Nanobody binding to an Mrr-like N-terminal domain from Methanosarcina

This site asks a binder to cover greasy side chains while accommodating the charges beside them. The target, a Methanosarcina protein containing a restriction system Mrr-like N-terminal domain, presents helices and loops where tyrosine, isoleucine and leucine mingle with lysine and glutamate. Every structure and outcome here is computed, and none is measured.

Target sequence: MGEKINLPCFENVISQAVKYLYIYEKCTYSDLEKILIGNFKIGNDFQQENLKAKTLEFKNEIYWVHKYLKLIQFLQLDPEGFILISSKGKDFLENATLKRASWKILIT

Starting nanobody: EVQLVESGGGVVQPGGSLRLSCVASRINFSSSPMAWYRQTPGNQRDWLATILPDGSTRYADSVKGRFTVSRDNAKNTVYLQMNSLRPEDTALYYCRDFFDDYWGQGTLVTVSS

Modelled complex:
């Protein structure tokens, strides 16, 4: 019986990306990608034959996560191309009413 | 189960100081950002300060310069030193593992003459 390929949902990837940037303030896109792949253990949960396909699908999800975060102004690029969390992103995390449902509301 | 126990609240006169403590259990404390919040009746909990695993800190403008957050990773404890207290600082004070939904019971601070 083959193992189904399940990727983290969009709001969970958004959540982890914003949390990472809150801690580290800035990173390259490559660093963000590596951290998210590691945090969701993409390489640990699948047989080797499915690893490349799952990794490519997750990289595509990360691409759209970062595009969406730019659109809603949670992150921004500095002149050297680093990704930074914005004040809007920091304020969202600092709000005491933040719950898992709040991440879903954010992406609707 | 994550448990957070705040202590150190009490009654103090304006201009006074208090030091709050929060002991955390069943979390990876040394890797967790920790935060302090406060709440007055009928209002949302307001963010006051965050301390990151590396010891760096962030403060809300309303407390910057008066409050200092610190941590002792060996004791799984985060502290809030509150100086130059004002009546508007009267509130229930909570600590939090910053990225999680776990809250303690809080410790009451009353600033009154």
């Amino acid at each position: 019986m083959g193992e189904k390929i399940n990727l983290p949902c969009f709001e969970n990837v958004i959540s982890q990306a914003v949390k990472y940037l809150y801690i580290y303030e800035k990173c390259t896109y490559s660093d963000l990608e590596k951290i998210l792949i590691g945090n969701f253990k993409i390489g640990n949960d699948f047989q080797q034959e499915n690893l490349k396909a799952k990794t490519l699908e997750f990289k595509n999800e990360i691409y759209w996560v970062h595009k969406y975060l730019k659109l809603i102004q949670f992150l921004q690029l500095d002149p050297e191309g680093f990704i930074l969390i914005s004040s809007k992103g920091k304020d969202f995390l600092e709000n005491a009413t933040l719950k898992r449902a709040s991440w879903k509301i954010l992406i609707t | 189960e994550v448990q957070l126990v705040e202590s150190g609240g009490g009654v103090v006169q304006p201009g006074g100081s208090l030091r709050l403590s929060c002991v955390a259990s069943r979390i990876n404390f040394s890797s967790s950002p920790m935060a302090w919040y406060r709440q007055t009746p009928g209002n949302q909990r307001d963010w006051l300060a965050t301390i990151l695993p590396d010891g760096s800190t962030r403060y809300a403008d309303s407390v910057k310069g008066r409050f200092t957050v610190s941590r002792d990773n060996a004791k799984n404890t985060v502290y809030l030193q509150m100086n130059s207290l004002r009546p508007e600082d009267t509130a229930l004070y909570y600590c939090r593992d910053f990225f999680d939904d776990y809250w303690g019971q809080g410790t009451l601070v009353t600033v009154s003459s």

Numbering runs sequentially along each chain, with no antibody scheme. Every swap is in the binder, and each variant is built on and compared with the template, meaning the best design so far.

P33A leaves the binder's predicted hold looser than the starting template's. Pro33 in CDR1 rests against the target's Ile23, and with alanine there the complex cannot be placed reliably. In this setting, the ring may supply useful nonpolar surface or stiffen the loop.

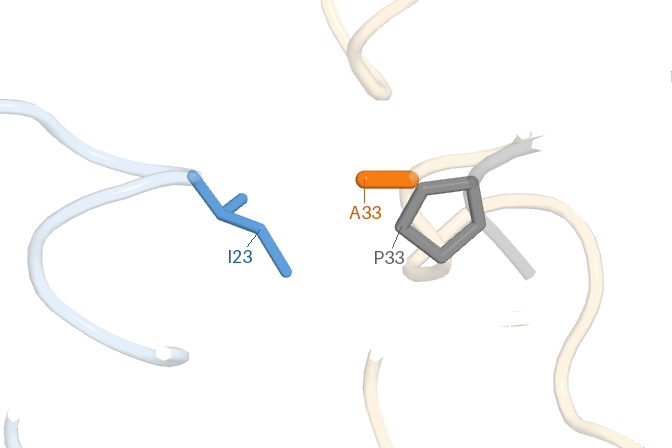
P33A beside the target's Ile23, with the old side chain gray, the new one orange and the target blue. In every panel, a dashed line is a polar contact in that particular model; only those that persist from model to model count as bonds in the text.

For R58D with F98Q, the takeaway is that predicted binding deteriorates sharply. Arg58 in CDR2 hydrogen-bonds to the target's Tyr22 and forms a salt bridge with its Glu94, while Phe98 in CDR3 lies against target Tyr22, Leu93 and Glu94. No dependable pose remains. An acid facing Glu94 and a polar amide on a greasy patch could each be responsible.

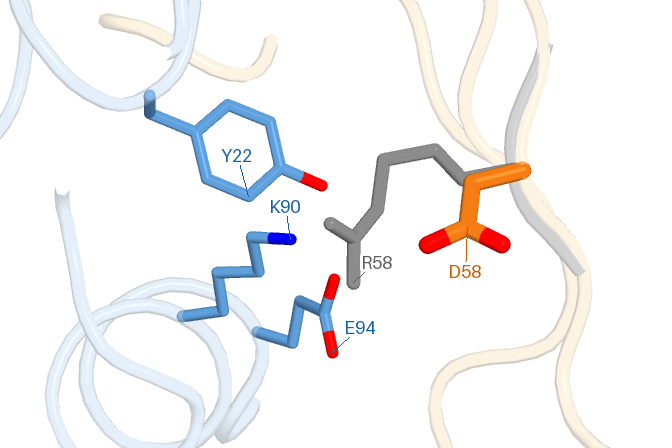
R58D overlaid on the earlier pose, with target Tyr22, Lys90 and Glu94.

Against the template, N28D with P33A likely loses heavily on binding. The proline's contact with target Ile23 is again at stake, and the pose is uncertain. The drop exceeds that for P33A alone, suggesting an added cost from the aspartate, but Asn28 in CDR1 has no stable contact to explain it.

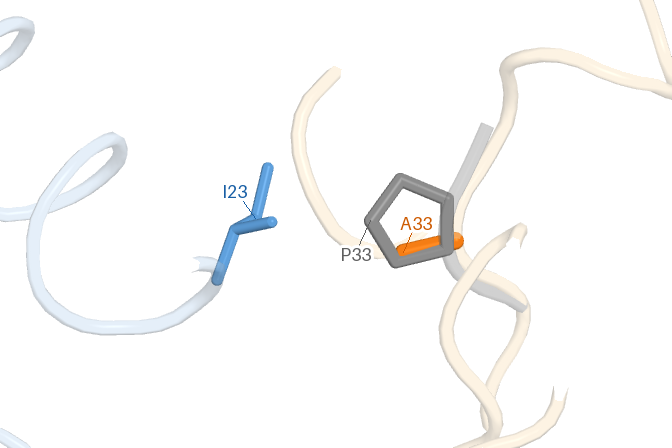
P33A overlaid on the earlier pose, with target Ile23.

The variant carrying P33T and L52P behaves as a compromised binder in the prediction. Pro33 and CDR2's Leu52 both touch target Ile23, and their replacements yield no clear arrangement. Threonine adds polarity and proline restricts the backbone, so either might disturb that nonpolar contact.

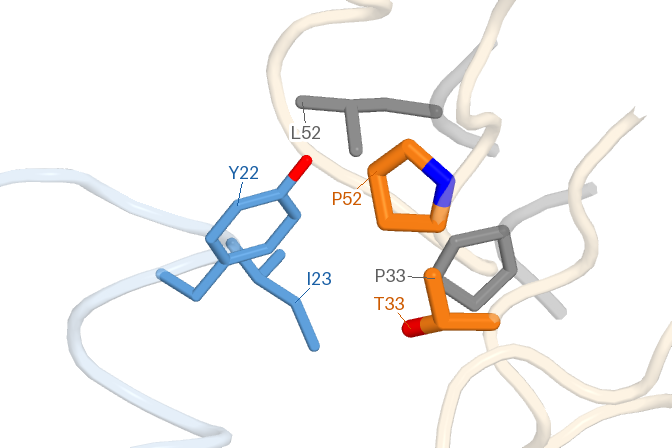
L52P and P33T near target Tyr22 and Ile23.

Benchmarked against the template, R58N with F99L ranks far lower for predicted binding. Asparagine cannot keep Arg58's salt bridge to target Glu94, and leucine offers less surface than CDR3's Phe99 lays over target Lys19 and Ile23. The pose is unresolved, and the two effects cannot be separated.

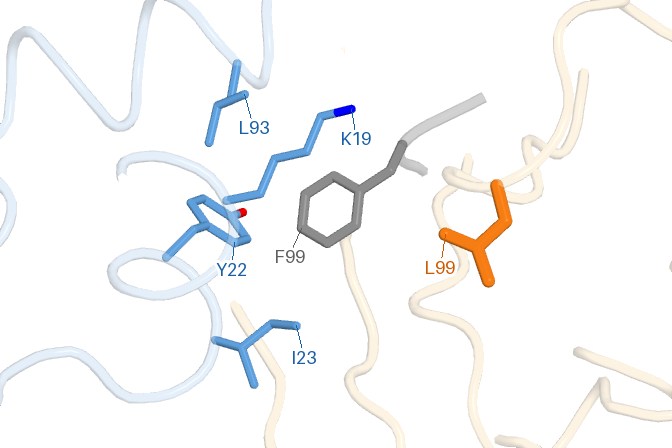
F99L overlaid on the earlier pose, with target Lys19, Tyr22, Ile23 and Leu93.

It would seem that P33A with L52R leaves predicted affinity higher. Where Leu52 only touched target Ile23, Arg52 keeps that contact, hydrogen-bonds to the backbone of target Tyr22 and makes a salt bridge with target Glu25, despite the like charge of target Lys90 nearby. Ala33 meets both Tyr22 and Ile23. The binder's Thr50, Pro53 and Arg96 gain contacts, while its Arg58, Phe98 and Phe99 shed some packing. Since P33A alone fares worse, the arginine probably drives the gain, perhaps helped by the room alanine leaves. Both swaps enter the template.

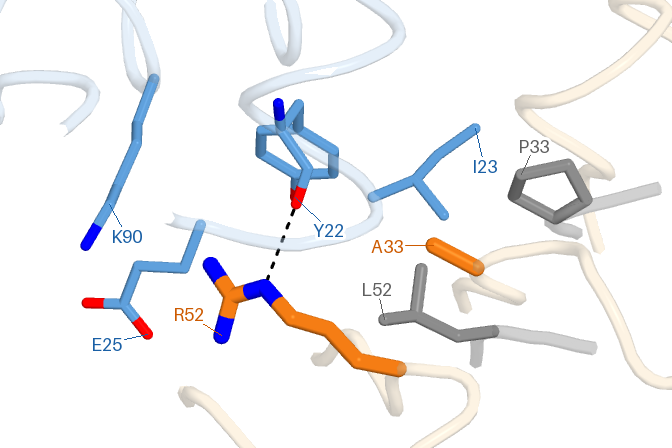
L52R and P33A with target Tyr22, Ile23, Glu25 and Lys90.

T50I leaves the modelled hold much looser than the new template's. Thr50 in CDR2 both touches and hydrogen-bonds to target Tyr22. Isoleucine is larger and has no hydroxyl, and no convincing pose emerges, which suggests that this spot needs a compact polar group.

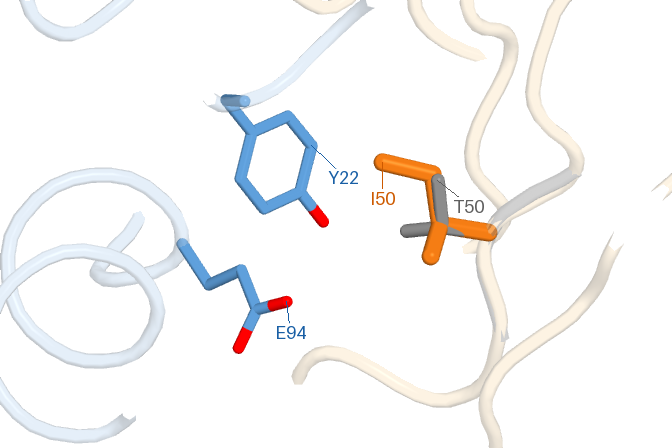
T50I overlaid on the earlier pose, with target Tyr22 and Glu94.

With T50A and R52Y together, predicted binding deteriorates severely. Alanine cannot supply Thr50's hydrogen bond to target Tyr22, and tyrosine lacks the charge that pairs Arg52 with target Glu25. Either loss could account for the binder no longer finding a definite position.

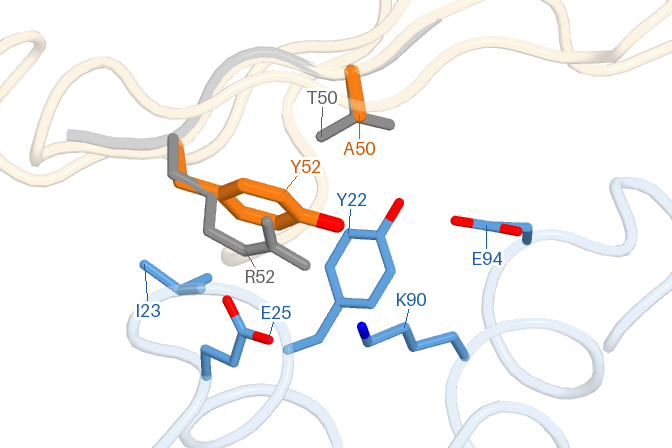
R52Y and T50A overlaid on the earlier pose, with target Tyr22, Ile23, Glu25, Lys90 and Glu94.

R96K likely loses to the template on binding, and by a wide margin. Arg96 in CDR3 hydrogen-bonds to the backbone of target Leu93, whereas the lysine variant has no trustworthy pose. The charge is unchanged, so the reach and hydrogen-bonding geometry of arginine's guanidinium group may be what matters.

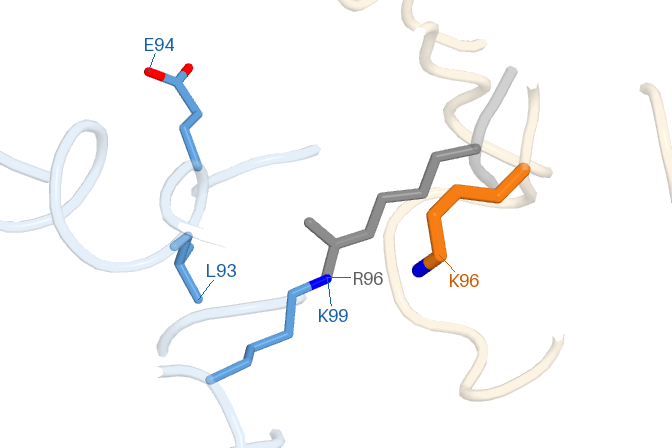
R96K with target Leu93, Glu94 and Lys99.

The variant with F98I and F99W behaves as an improved binder in the prediction. Phe99 touches only Ile23 in the template, but Trp99 spreads across the target's Gln16, Lys19, Tyr20 and Ile23, and its backbone hydrogen-bonds to Lys19. Ile98 keeps the contact with target Tyr22 and gives up Leu93, while the binder's Arg96 moves its hydrogen bond to the backbone of target Ala96. The broad indole is a plausible source of the gain, though this pair does not isolate it. Both swaps carry forward.

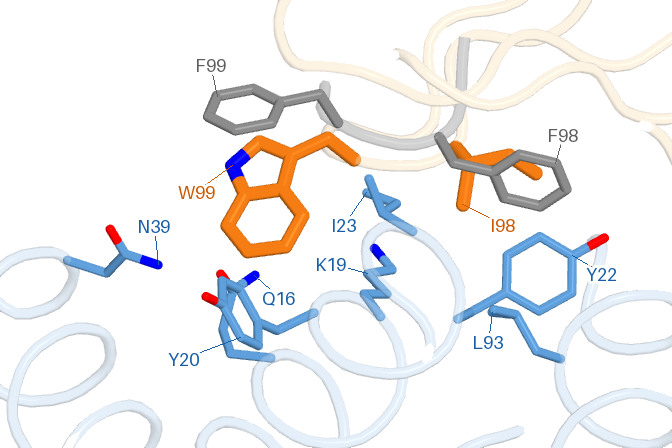
F99W and F98I with target Gln16, Lys19, Tyr20, Tyr22, Ile23 and Leu93.

Set beside that template, S30R ranks about equally for predicted binding. Neither serine nor arginine at this CDR1 position makes a lasting contact, so the new charge apparently has no partner. The template keeps Ser30.

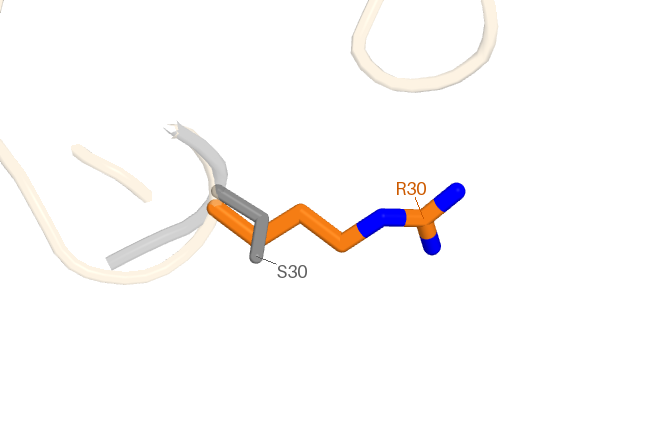
S30R, with no target residue close enough to be drawn.

R52L would seem to leave predicted affinity far lower. Leucine can provide neither the salt bridge to target Glu25 nor the hydrogen bond to the backbone of target Tyr22, and the pose becomes uncertain. This lone reversal supports the reading that Arg52 contributes more than nonpolar bulk.

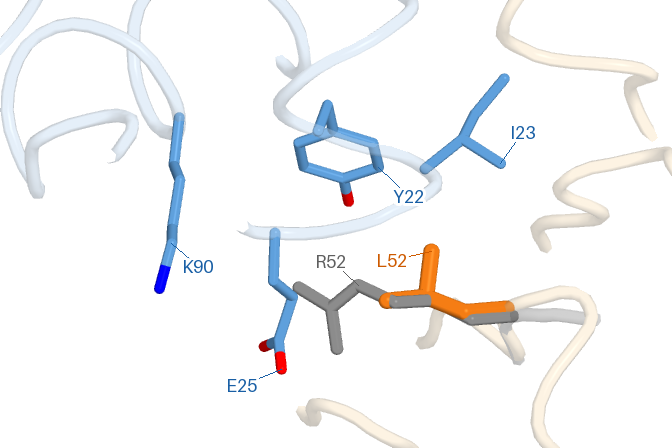
R52L overlaid on the earlier pose, with target Tyr22, Ile23, Glu25 and Lys90.

W99F leaves the computed hold much looser than the template's. Phenylalanine retains the contacts with target Lys19 and Ile23, including the backbone hydrogen bond, but loses target Gln16 and Tyr20. The binder shifts, and its Ser31 and Pro53 come away from target Tyr24. Tryptophan's larger face therefore appears to help seat neighboring loops as well.

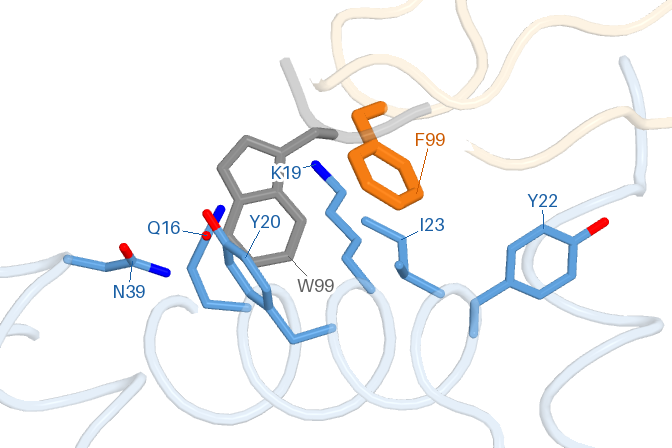
W99F with target Gln16, Lys19, Tyr20 and Ile23.

The takeaway for A33S is a steep fall in predicted binding. Ala33 only grazes target Ile23 in this template, yet serine leaves no reliable pose. So light a contact hardly explains the result, although a hydroxyl may be costly to bury beside isoleucine.

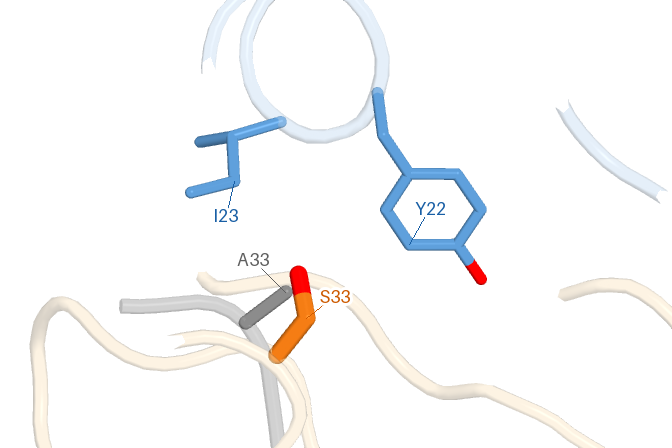
A33S with target Tyr22 and Ile23.

Against the template, A33R with P53R likely loses badly on binding. Ala33 sits at the edge of target Ile23, and Pro53 in CDR2 lies against target Ile23 and Tyr24. Two long, charged side chains may crowd this nonpolar surface, but the pose is unsettled and neither can be singled out.

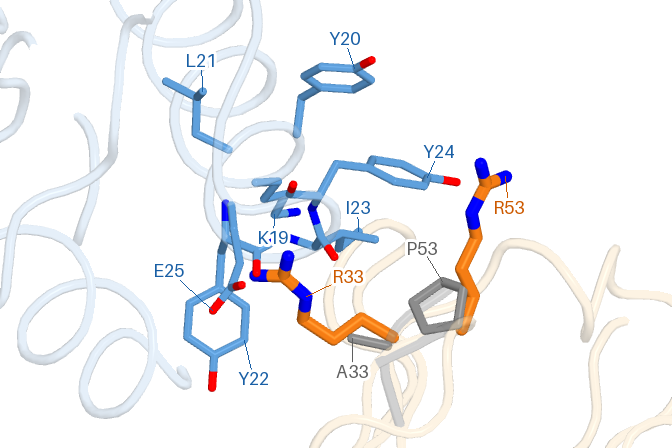
A33R and P53R overlaid on the earlier pose, with target Tyr22, Ile23, Tyr24 and Glu25.

Variant D54S behaves in the prediction as an improved binder. Asp54 in CDR2 has no consistent contact, and Ser54 just brushes target Glu25. Removing a negative charge near that glutamate plausibly eases repulsion. Framework contacts also rearrange, with the binder's Tyr37 settling against target Glu94 and Ala96 and its Gln44 against target Thr97. Ser54 joins the template.

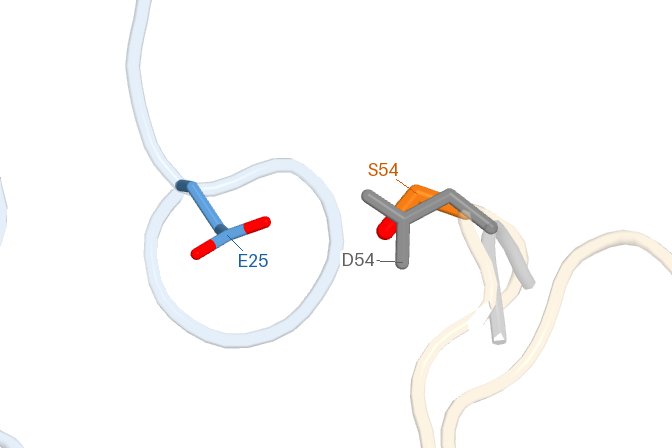
D54S beside target Glu25.

Benchmarked against this template, A33G with T50E ranks far lower for predicted binding, and no firm pose is found. Glycine removes the methyl that meets target Ile23, while glutamate replaces Thr50's hydroxyl at target Tyr22 with a longer acid near target Glu94. Either change could be damaging.

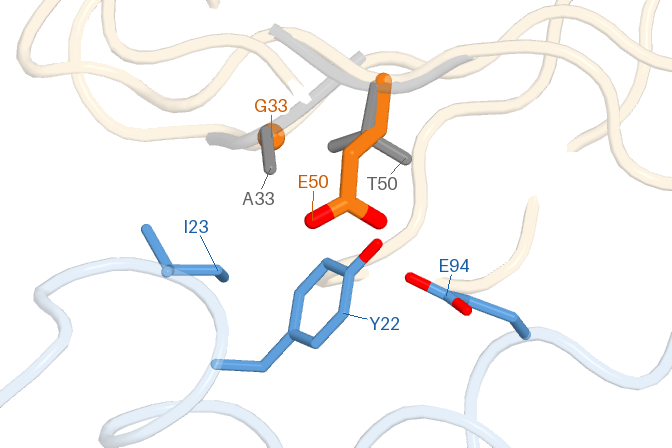
T50E and A33G overlaid on the earlier pose, with target Tyr22, Ile23 and Glu94.

The best design overall carries P33A, L52R, D54S, F98I and F99W. Its predicted binding is far better than the starting nanobody's, and its interface is modelled with confidence.

Final nanobody: EVQLVESGGGVVQPGGSLRLSCVASRINFSSSAMAWYRQTPGNQRDWLATIRPSGSTRYADSVKGRFTVSRDNAKNTVYLQMNSLRPEDTALYYCRDIWDDYWGQGTLVTVSS

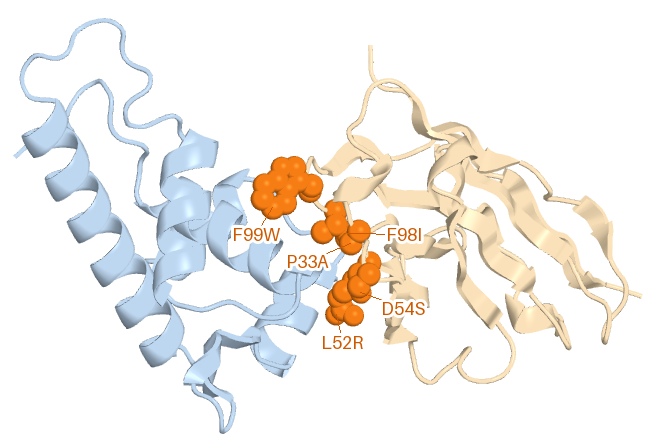
The whole final complex, with the target pale blue, the binder pale orange and the side chains that differ from the start as orange spheres.

The predictions favor a binder that covers the target's Tyr22 and Ile23 and pairs with the surrounding charges. On the binder, that means tryptophan at 99 to span the helix from target Gln16 to Ile23, arginine at 52 for target Glu25 and the Tyr22 backbone, threonine at 50 for Tyr22, and arginine at 96 for the backbone around target Leu93. Alanine suits 33 when Arg52 is present, and serine is preferred to aspartate at 54. Arg58 facing target Glu94, Pro53 on target Ile23 and Tyr24, and a nonpolar residue at 98 look worth keeping, though they were only changed alongside other positions.

The predictions argue against shrinking Trp99, removing the charge at 52, replacing Thr50 with isoleucine, adding polarity at 33 and, more tentatively, placing acids near the target's Glu25 or Glu94. Even conservative swaps deserve caution, since lysine for Arg96 and serine for Ala33 both carry large predicted costs.